The binder covers a patch of the regulator of nucleoside diphosphate kinase from Algoriphagus that is built from a helix near the start of the chain, a second short helical stretch and the neighbouring loops. The surface mixes hydrophobic side chains with charged ones.

Target sequence: MKLQLKESDYLIIRSLITNSKTQIPLNEKLKLEEEIQKSRIIKDRNFPPDVVCLGCRVEILDLNSMIKNTLIIVLPEEARIKEQKVSLFAPLAIALLGEKEGQIIQWKVQRGTLRLKIIKVEQAVD

The binder is an antibody Fv, with residues numbered sequentially along each chain.

Starting design: VH: DVQLQESGPSLVKPSQTLSLTCSVTGDSITNDDWSWIRKFPGNRLEYMGYVSYSGNTNYNPSLKSRISITRDTSKNQYYLDLNSVTTEDTATYYCANKSLRYWGQGTLVTVSA VL: DIVLTQSPATLSVTPGNSVSLSCRASQSIDLNLHWYQQKSHESPRLLIKYGLKRLSGIPSRFSGSGSGTDFTLSINSVETEDFGMYFCQQSYSDPYTFGGGTKLEIK

Backbone model:
């Protein structure tokens, strides 16, 4: 399934990963470059409300453990783990970006692959 | 909830050192980089510098010979020292994190004989 | 230093009308421009990061556009609470610099 990226998110991500001063691990940088290359870019006003984007609160269910987790995907400088604010560059945030509510993603970790269901996507409110 | 508050004298004489304290609550100062900004009469803002989460500093070159930013992690405070002030240093001084998301209320410091 | 030039210096508007505020950089800064509001007797409030990203809690009538050297902050249907100063700030190179500000006032 082709990822859907909000145009403003795409532009910001591209700017950050091409900037030599940006601190991002090489593996995550390469993964982001690949994902934005494959993505369908959607104008902000047309962006679906149930797709994960920068600034979203995302509730996920680990189908192996049945544990629910909530995170907010934020700009790297806004990350605050105690507040569940996870950097856009964190591996889990990269795996969720552009995915739709109800989708099950497979996330590779050191000891295998986790199956994570996106239960709720809550985009930034105005 | 991160909150910042400036404290220090509101009046400083020319040639003296302007010293301000920023008290941070709601997070440890070791979890971010912390900066000083000033706003001159006429609404001009100047980024003065910052101290990093690890204690390293970065100063605006225009102030480098006069500025010192230090911190005390046990008090969760960081400090501005600006040496050899003149009337041109009269401004409202703000503490903020480096990315300028969280700001103090600002304190007006007047440099006058 | 990168100079940010904001125009107009003052903008008078009747509530309900829309406005655009300009910030021009002396060299390309890509998307490394951020917008702030400062009302009388208050500290600056961050509105938009990287030219485009409105922060949580900022009303949707605020939007940012532009890249490179030319940036715009747009306010659709200005409300009375929006009057005050607006500043742009660049994070492309040290030292960070601010624009001279635009005063948004009631017509």
């Amino acid at each position: 399934m082709k990822l859907q990226l909000k145009e403003s998110d795409y532009l910001i991500i591209r700017s950050l990963i091409t900037n030599s001063k940006t601190q991002i691990p090489l593996n995550e940088k390469l993964k982001l470059e690949e994902e934005i290359q494959k993505s369908r870019i959607i104008k902000d006003r047309n962006f679906p409300p149930d797709v994960v984007c920068l600034g979203c609160r995302v509730e996920i269910l680990d189908l192996n453990s049945m544990i629910k987790n909530t995170l907010i995907i934020v700009l790297p400088e806004e990350a605050r783990i105690k507040e569940q604010k996870v950097s856009l560059f964190a591996p889990l945030a990269i795996a969720l970006l552009g995915e739709k509510e109800g989708q099950i993603i497979q996330w590779k970790v050191q000891r295998g692959t986790l199956r994570l269901k996106i239960i709720k996507v809550e985009q930034a409110v105005d | 909830d991160v909150q910042l508050q400036e404290s220090g004298p509101s009046l400083v004489k020319p040639s003296q050192t302007l010293s301000l304290t920023c008290s941070v609550t709601g997070d440890s100062i070791t979890n971010d980089d912390w900066s000083w900004i000033r706003k001159f009469p006429g609404n001009r803002l100047e980024y003065m510098g910052y101290v990093s989460y690890s204690g390293n500093t970065n100063y605006n070159p225009s102030l480098k010979s006069r500025i010192s930013i230090t911190r005390d992690t046990s008090k969760n405070q960081y400090y501005l020292d600006l040496n050899s002030v003149t009337t041109e240093d009269t401004a409202t001084y703000y503490c903020a994190n480096k990315s300028l998301r969280y700001w103090g209320q600002g304190t007006l410091v007047t440099v006058s004989a | 230093d990168i100079v940010l030039t904001q125009s107009p210096a003052t903008l008078s508007v009747t509530p309900g009308n829309s406005v655009s505020l300009s910030c021009r950089a002396s060299q390309s800064i890509d998307l490394n421009l951020h917008w702030y509001q400062q009302k009388s007797h208050e500290s600056p409030r961050l509105l938009i990061k990287y030219g485009l990203k409105r922060l949580s809690g900022i009303p949707s009538r605020f939007s940012g556009s532009g890249s490179g050297t030319d940036f715009t902050l747009s306010i659709n249907s200005v409300e009375t609470e929006d009057f005050g100063m607006y500043f742009c700030q660049q994070s492309y190179s040290d030292p960070y610099t601010f624009g001279g500000g635009t005063k948004l006032e009631i017509k």

Nothing here is measured in a lab: both the structures and the effect of each swap come from computation. Each round is compared with the working design, the best one so far.

## Round 1: heavy-chain K98R

Q: Heavy-chain K98, in CDR-H3, has no lasting contact with the target. Is predicted binding gained or reduced with K98R?

A: Reduced, by a wide margin. The arginine finds no steady partner either, and light-chain K53 is no longer near the like charge of target K6. These contacts don't explain the loss. The lysine stays.

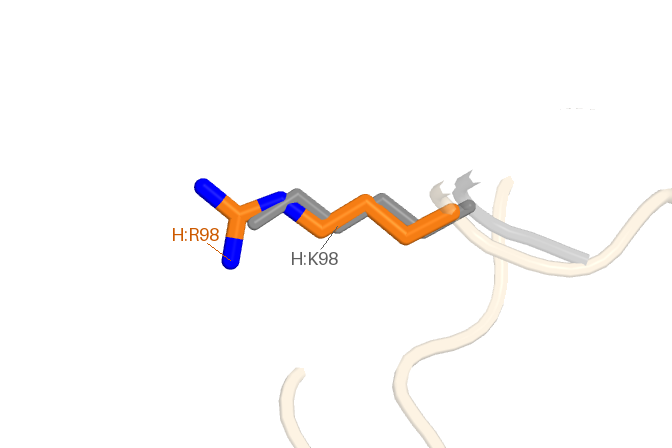
Heavy-chain K98R has no target residue near enough to draw; close-ups show the old side chain in gray, the new one in orange and target residues in blue. The close-ups each come from a single predicted structure, whose polar contacts are dashed; a bond that most other predictions lack is treated as absent in the text.

## Round 2: light-chain S93N

Q: Light-chain S93, in CDR-L3, only grazes target K21. Would you keep the S93N variant or drop it?

A: Either way; predicted binding hardly shifts. Asparagine forms a hydrogen bond to K21, but an exposed bond like this may be worth little more than the bonds to water it replaces. The working design retains serine.

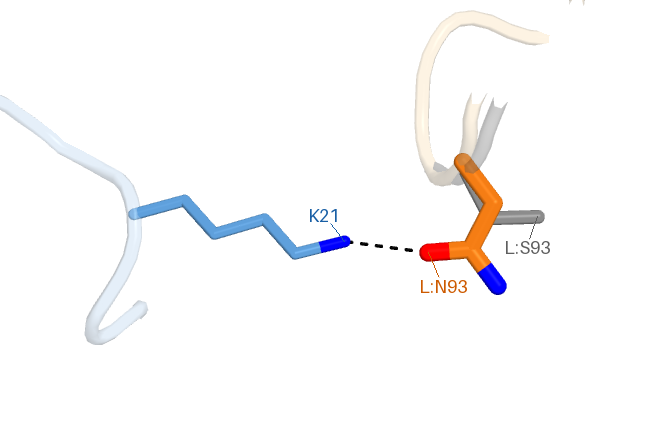
Light-chain S93N is shown with target K21.

## Round 3: light-chain L31F

Q: Light-chain L31, in CDR-L1, rests against L11, I12 and S15 on the target's first helix. Consider L31F. Does it raise, lower or preserve predicted binding?

A: Lowers it sharply, and the variant cannot be placed on the target with confidence. Phenylalanine is hydrophobic too, but its broad, rigid ring probably suits this spot less well than leucine's branched side chain. The swap is discarded.

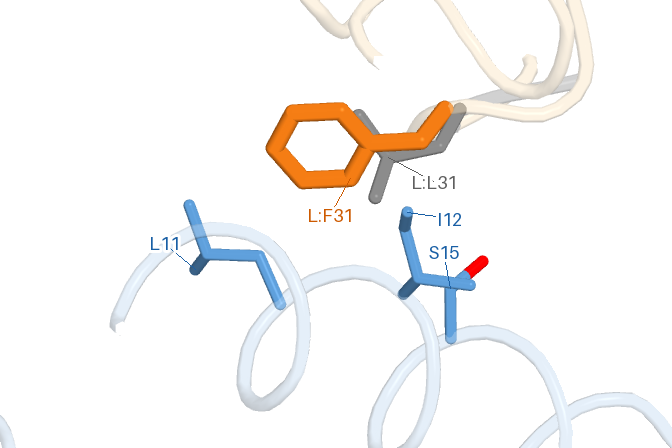
Light-chain L31F is shown with target L11, I12 and S15.

## Round 4: heavy-chain N31Q

Q: Heavy-chain N31, in CDR-H1, just brushes target R80. Is binding expected to be gained or reduced with N31Q?

A: Neither; it is essentially unchanged. The longer amide still only skims R80, suggesting that neither residue contributes much. Elsewhere, light-chain S56 comes into contact with target D126, to no evident benefit. The swap is not carried forward.

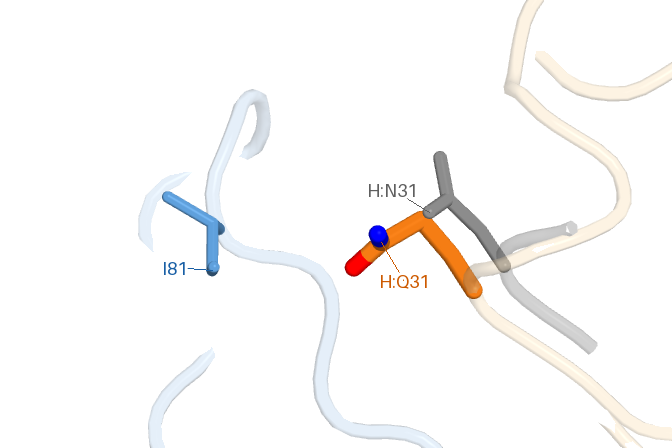
Heavy-chain N31Q is shown with target I81.

## Round 5: light-chain L31P

Q: Light-chain L31 still lies across target L11, I12 and S15. Would you keep the L31P variant or drop it?

A: Drop it; predicted binding suffers badly, and no reliable bound arrangement emerges. Proline has less reach than leucine and constrains the loop's backbone. Together with round 3, this suggests that the position needs a particular shape as well as nonpolar character.

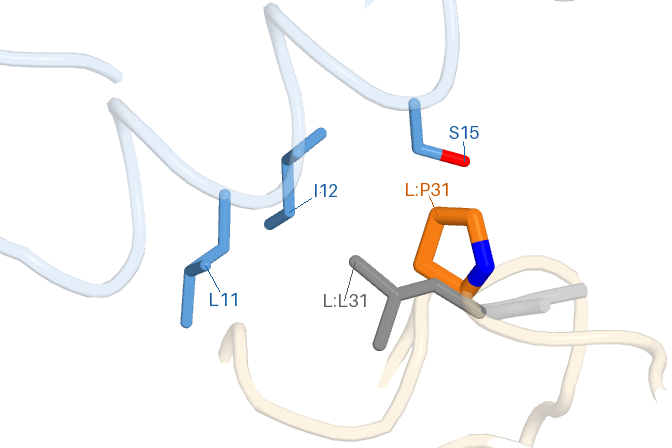
Light-chain L31P, laid onto the earlier design's pose, is shown with target L11, I12 and S15.

## Round 6: light-chain R54Y

Q: Light-chain R54, in CDR-L2, forms a salt bridge with D126, the residue that ends the target chain. Consider R54Y. Does it raise, lower or preserve modelled binding?

A: Lowers it greatly, leaving the binder's placement uncertain. Tyrosine has no positive charge to offer the aspartate, which may be part of the reason, though the ring could also disturb its own loop. Arginine remains.

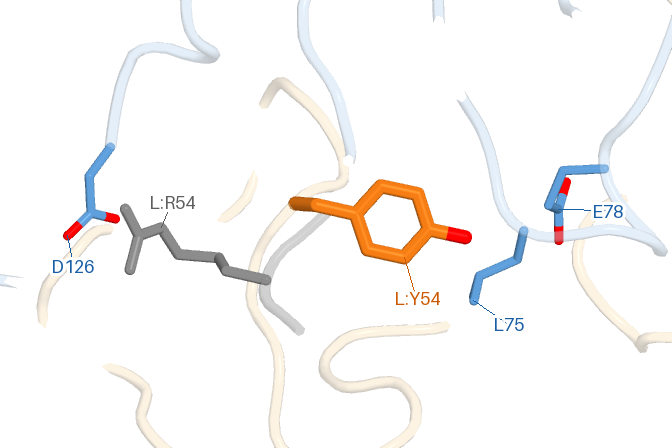
Light-chain R54Y is shown with target L75, E78 and D126.

## Round 7: light-chain Y50A

Q: Light-chain Y50, in CDR-L2, sits against target I12, L16, L75 and E77, and hydrogen-bonds to E77. Is predicted binding gained or reduced with Y50A?

A: Reduced severely, with no trustworthy model of the complex. Alanine lacks both the ring that covers the hydrophobic residues and the hydroxyl that meets the glutamate, so this swap cannot tell their contributions apart. Tyrosine stays.

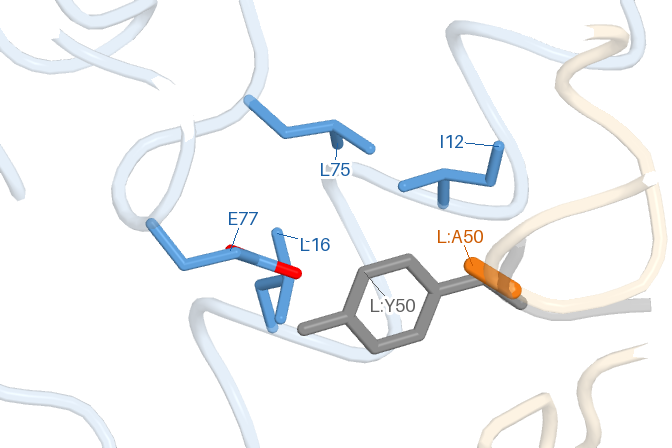
Light-chain Y50A, laid onto the earlier design's pose, is shown with target I12, L16, L75 and E77.

## Round 8: heavy-chain S99G

Q: Heavy-chain S99, in CDR-H3, leans on target E77. Would you keep the S99G variant or drop it?

A: Drop it; computed binding is plainly weaker. Glycine makes no consistent contact with the target. Removing the side chain likely leaves E77 less well covered, and may also loosen the loop.

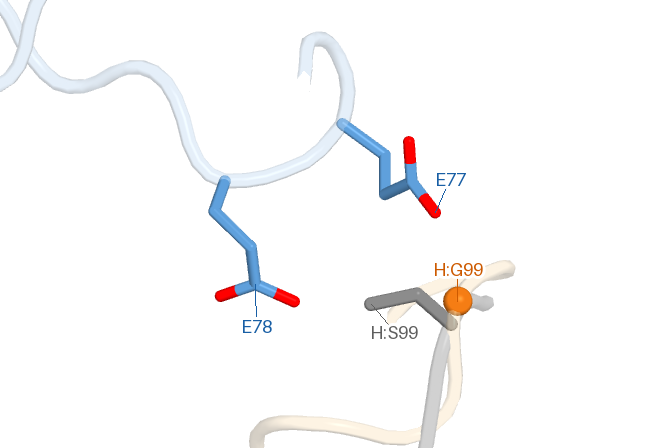
Heavy-chain S99G is shown with target E77 and E78.

## Round 9: light-chain K53Y

Q: Light-chain K53, in CDR-L2, touches target L54, hydrogen-bonds to its backbone and lies near target K6. Consider K53Y. Does it raise, lower or preserve predicted binding?

A: Raises it. The tyrosine settles against target I12, L54 and L75, while the backbone hydrogen bond goes and light-chain L31 loses touch with I12. The gain probably comes from covering more hydrophobic surface, perhaps helped by removing a positive charge beside K6. K53Y joins the working design.

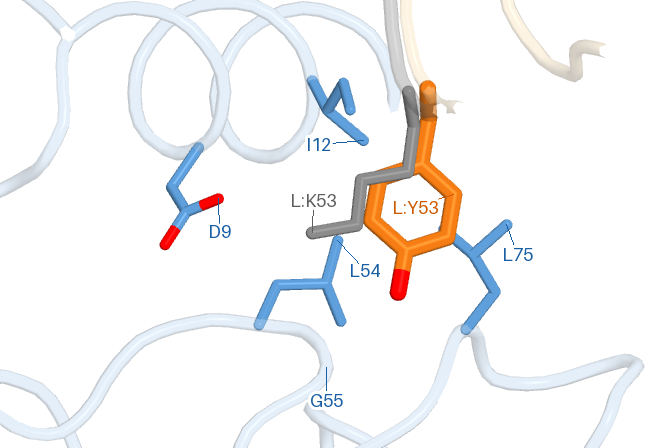
Light-chain K53Y is shown with target D9, I12, L54, G55 and L75.

## Round 10: light-chain Y50F

Q: In the new working design, light-chain Y50 still contacts target I12, L16, L75 and E77, with its hydrogen bond to E77. Is predicted binding gained or reduced with Y50F?

A: Reduced, and heavily. The ring keeps I12, L16 and L75, but both the hydrogen bond and the close contact with E77 disappear. Light-chain K49 also stops pressing against E77. Since only the hydroxyl is removed, that group appears central to holding the glutamate, which fits the loss with alanine too. The working design keeps tyrosine.

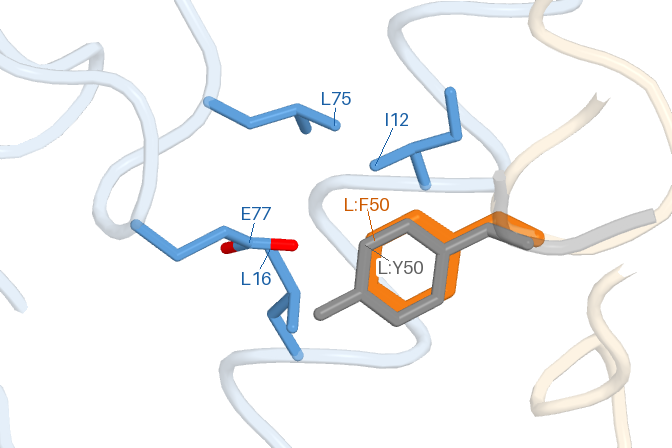
Light-chain Y50F is shown with target I12, L16, L75 and E77.

## Round 11: light-chain L55M

Q: Light-chain L55, in CDR-L2, makes no regular contact with the target. Would you keep the L55M variant or drop it?

A: Keep it; predicted binding improves. Methionine reaches target E78, probably because its longer, unbranched side chain spans a gap that leucine cannot. Even a glutamate has a nonpolar stem to lie against. The working design now carries K53Y and L55M.

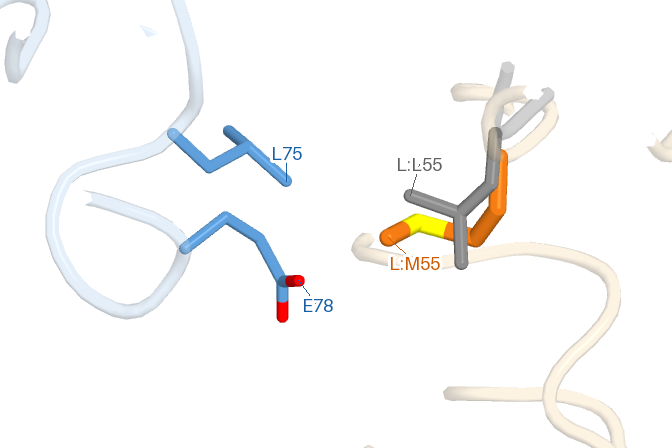
Light-chain L55M is shown with target L75 and E78.

## Round 12: heavy-chain D27Q

Q: Heavy-chain D27, in CDR-H1, makes a salt bridge with target R80. Consider D27Q. Does it raise, lower or preserve expected binding?

A: Lowers it steeply, and the way the variant sits on the target becomes doubtful. Glutamine can hydrogen-bond, but it is neutral and longer than aspartate. The likeliest cause is the missing negative charge opposite R80. Aspartate is retained.

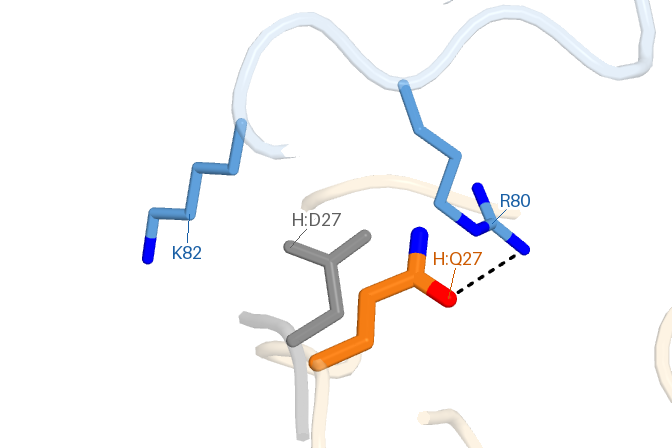
Heavy-chain D27Q is shown with target R80 and K82.

## Round 13: light-chain L31F

Q: With K53Y and L55M in place, light-chain L31 touches target L11 and S15. Is predicted binding gained or reduced with L31F in this setting?

A: Reduced, clearly, though less drastically than in round 3. The ring meets the same two residues and adds no new partner. The contacts alone don't account for the decline, but a poorer fit of shape would agree with the earlier swaps here. Leucine stays.

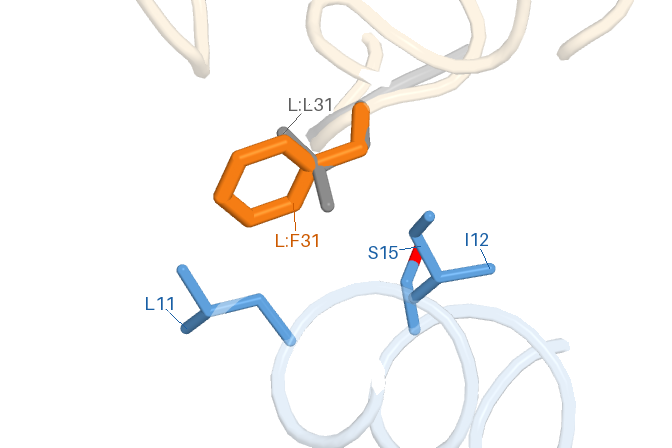
Light-chain L31F is shown in the updated working design with target L11, I12 and S15.

## Round 14: light-chain N32F

Q: Light-chain N32, in CDR-L1, makes only glancing contact with target S15 and N19. Would you keep the N32F variant or drop it?

A: Keep it; modelled binding strengthens. Phenylalanine lies against target S15, L16 and N19, apparently filling space that asparagine leaves open and extending the cover over the helix. The gain comes despite the loss of a hydrogen bond between the backbone of heavy-chain G26 and target K82. N32F enters the working design.

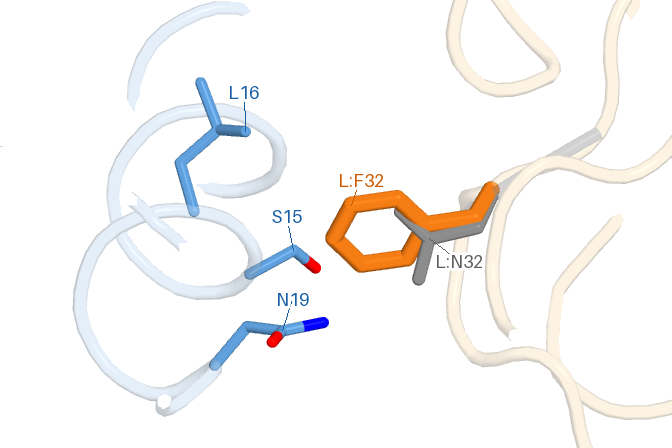
Light-chain N32F is shown with target S15, L16 and N19.

## The resulting design

The best design overall carries three light-chain swaps: N32F, K53Y and L55M. It is predicted to bind far better than the starting design, and its interface is modelled with confidence.

Final design: VH: DVQLQESGPSLVKPSQTLSLTCSVTGDSITNDDWSWIRKFPGNRLEYMGYVSYSGNTNYNPSLKSRISITRDTSKNQYYLDLNSVTTEDTATYYCANKSLRYWGQGTLVTVSA VL: DIVLTQSPATLSVTPGNSVSLSCRASQSIDLFLHWYQQKSHESPRLLIKYGLYRMSGIPSRFSGSGSGTDFTLSINSVETEDFGMYFCQQSYSDPYTFGGGTKLEIK

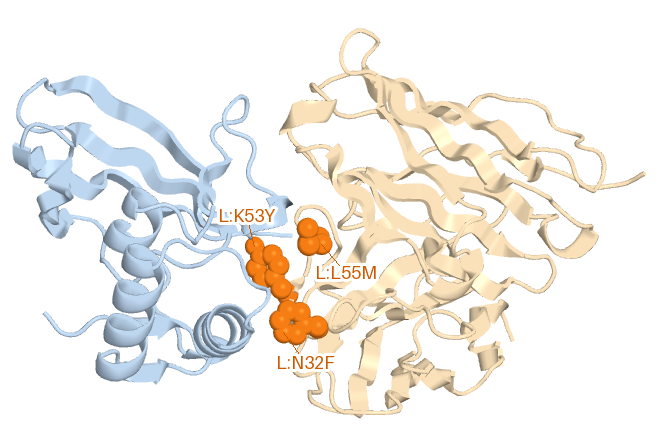
The whole final complex is shown with the target in pale blue, the binder in pale orange and the side chains that differ from the start as orange spheres.

## What this target wants

The predictions favor close nonpolar cover over target L11, I12, L16, L54 and L75, supplied by the light chain. That means aromatic rings at positions 32, 50 and 53 and leucine at 31, alongside L52, which is never varied. A flexible methionine at light-chain 55 extends the contact to target E78.

They also favor specific polar partners for the target's charges. Target E77 takes the hydroxyl of light-chain Y50, a salt bridge from light-chain K49 and contact from heavy-chain S99. Target R80 pairs with heavy-chain D27, and target E78 with heavy-chain R101, although the K49 and R101 pairings go untested. Arginine is preferred to tyrosine at light-chain 54, even though its salt bridge to target D126 is not among the final contacts.

The changes to avoid, going by the predictions, are phenylalanine or proline at light-chain 31, loss of the light-chain Y50 hydroxyl, a neutral amide at heavy-chain 27, glycine at heavy-chain 99 and, for reasons that remain unclear, arginine at heavy-chain 98. Small polar swaps at the rim, at heavy-chain 31 and light-chain 93, make little difference. Each computed gain comes from a largely nonpolar side chain that reaches target surface its predecessor misses.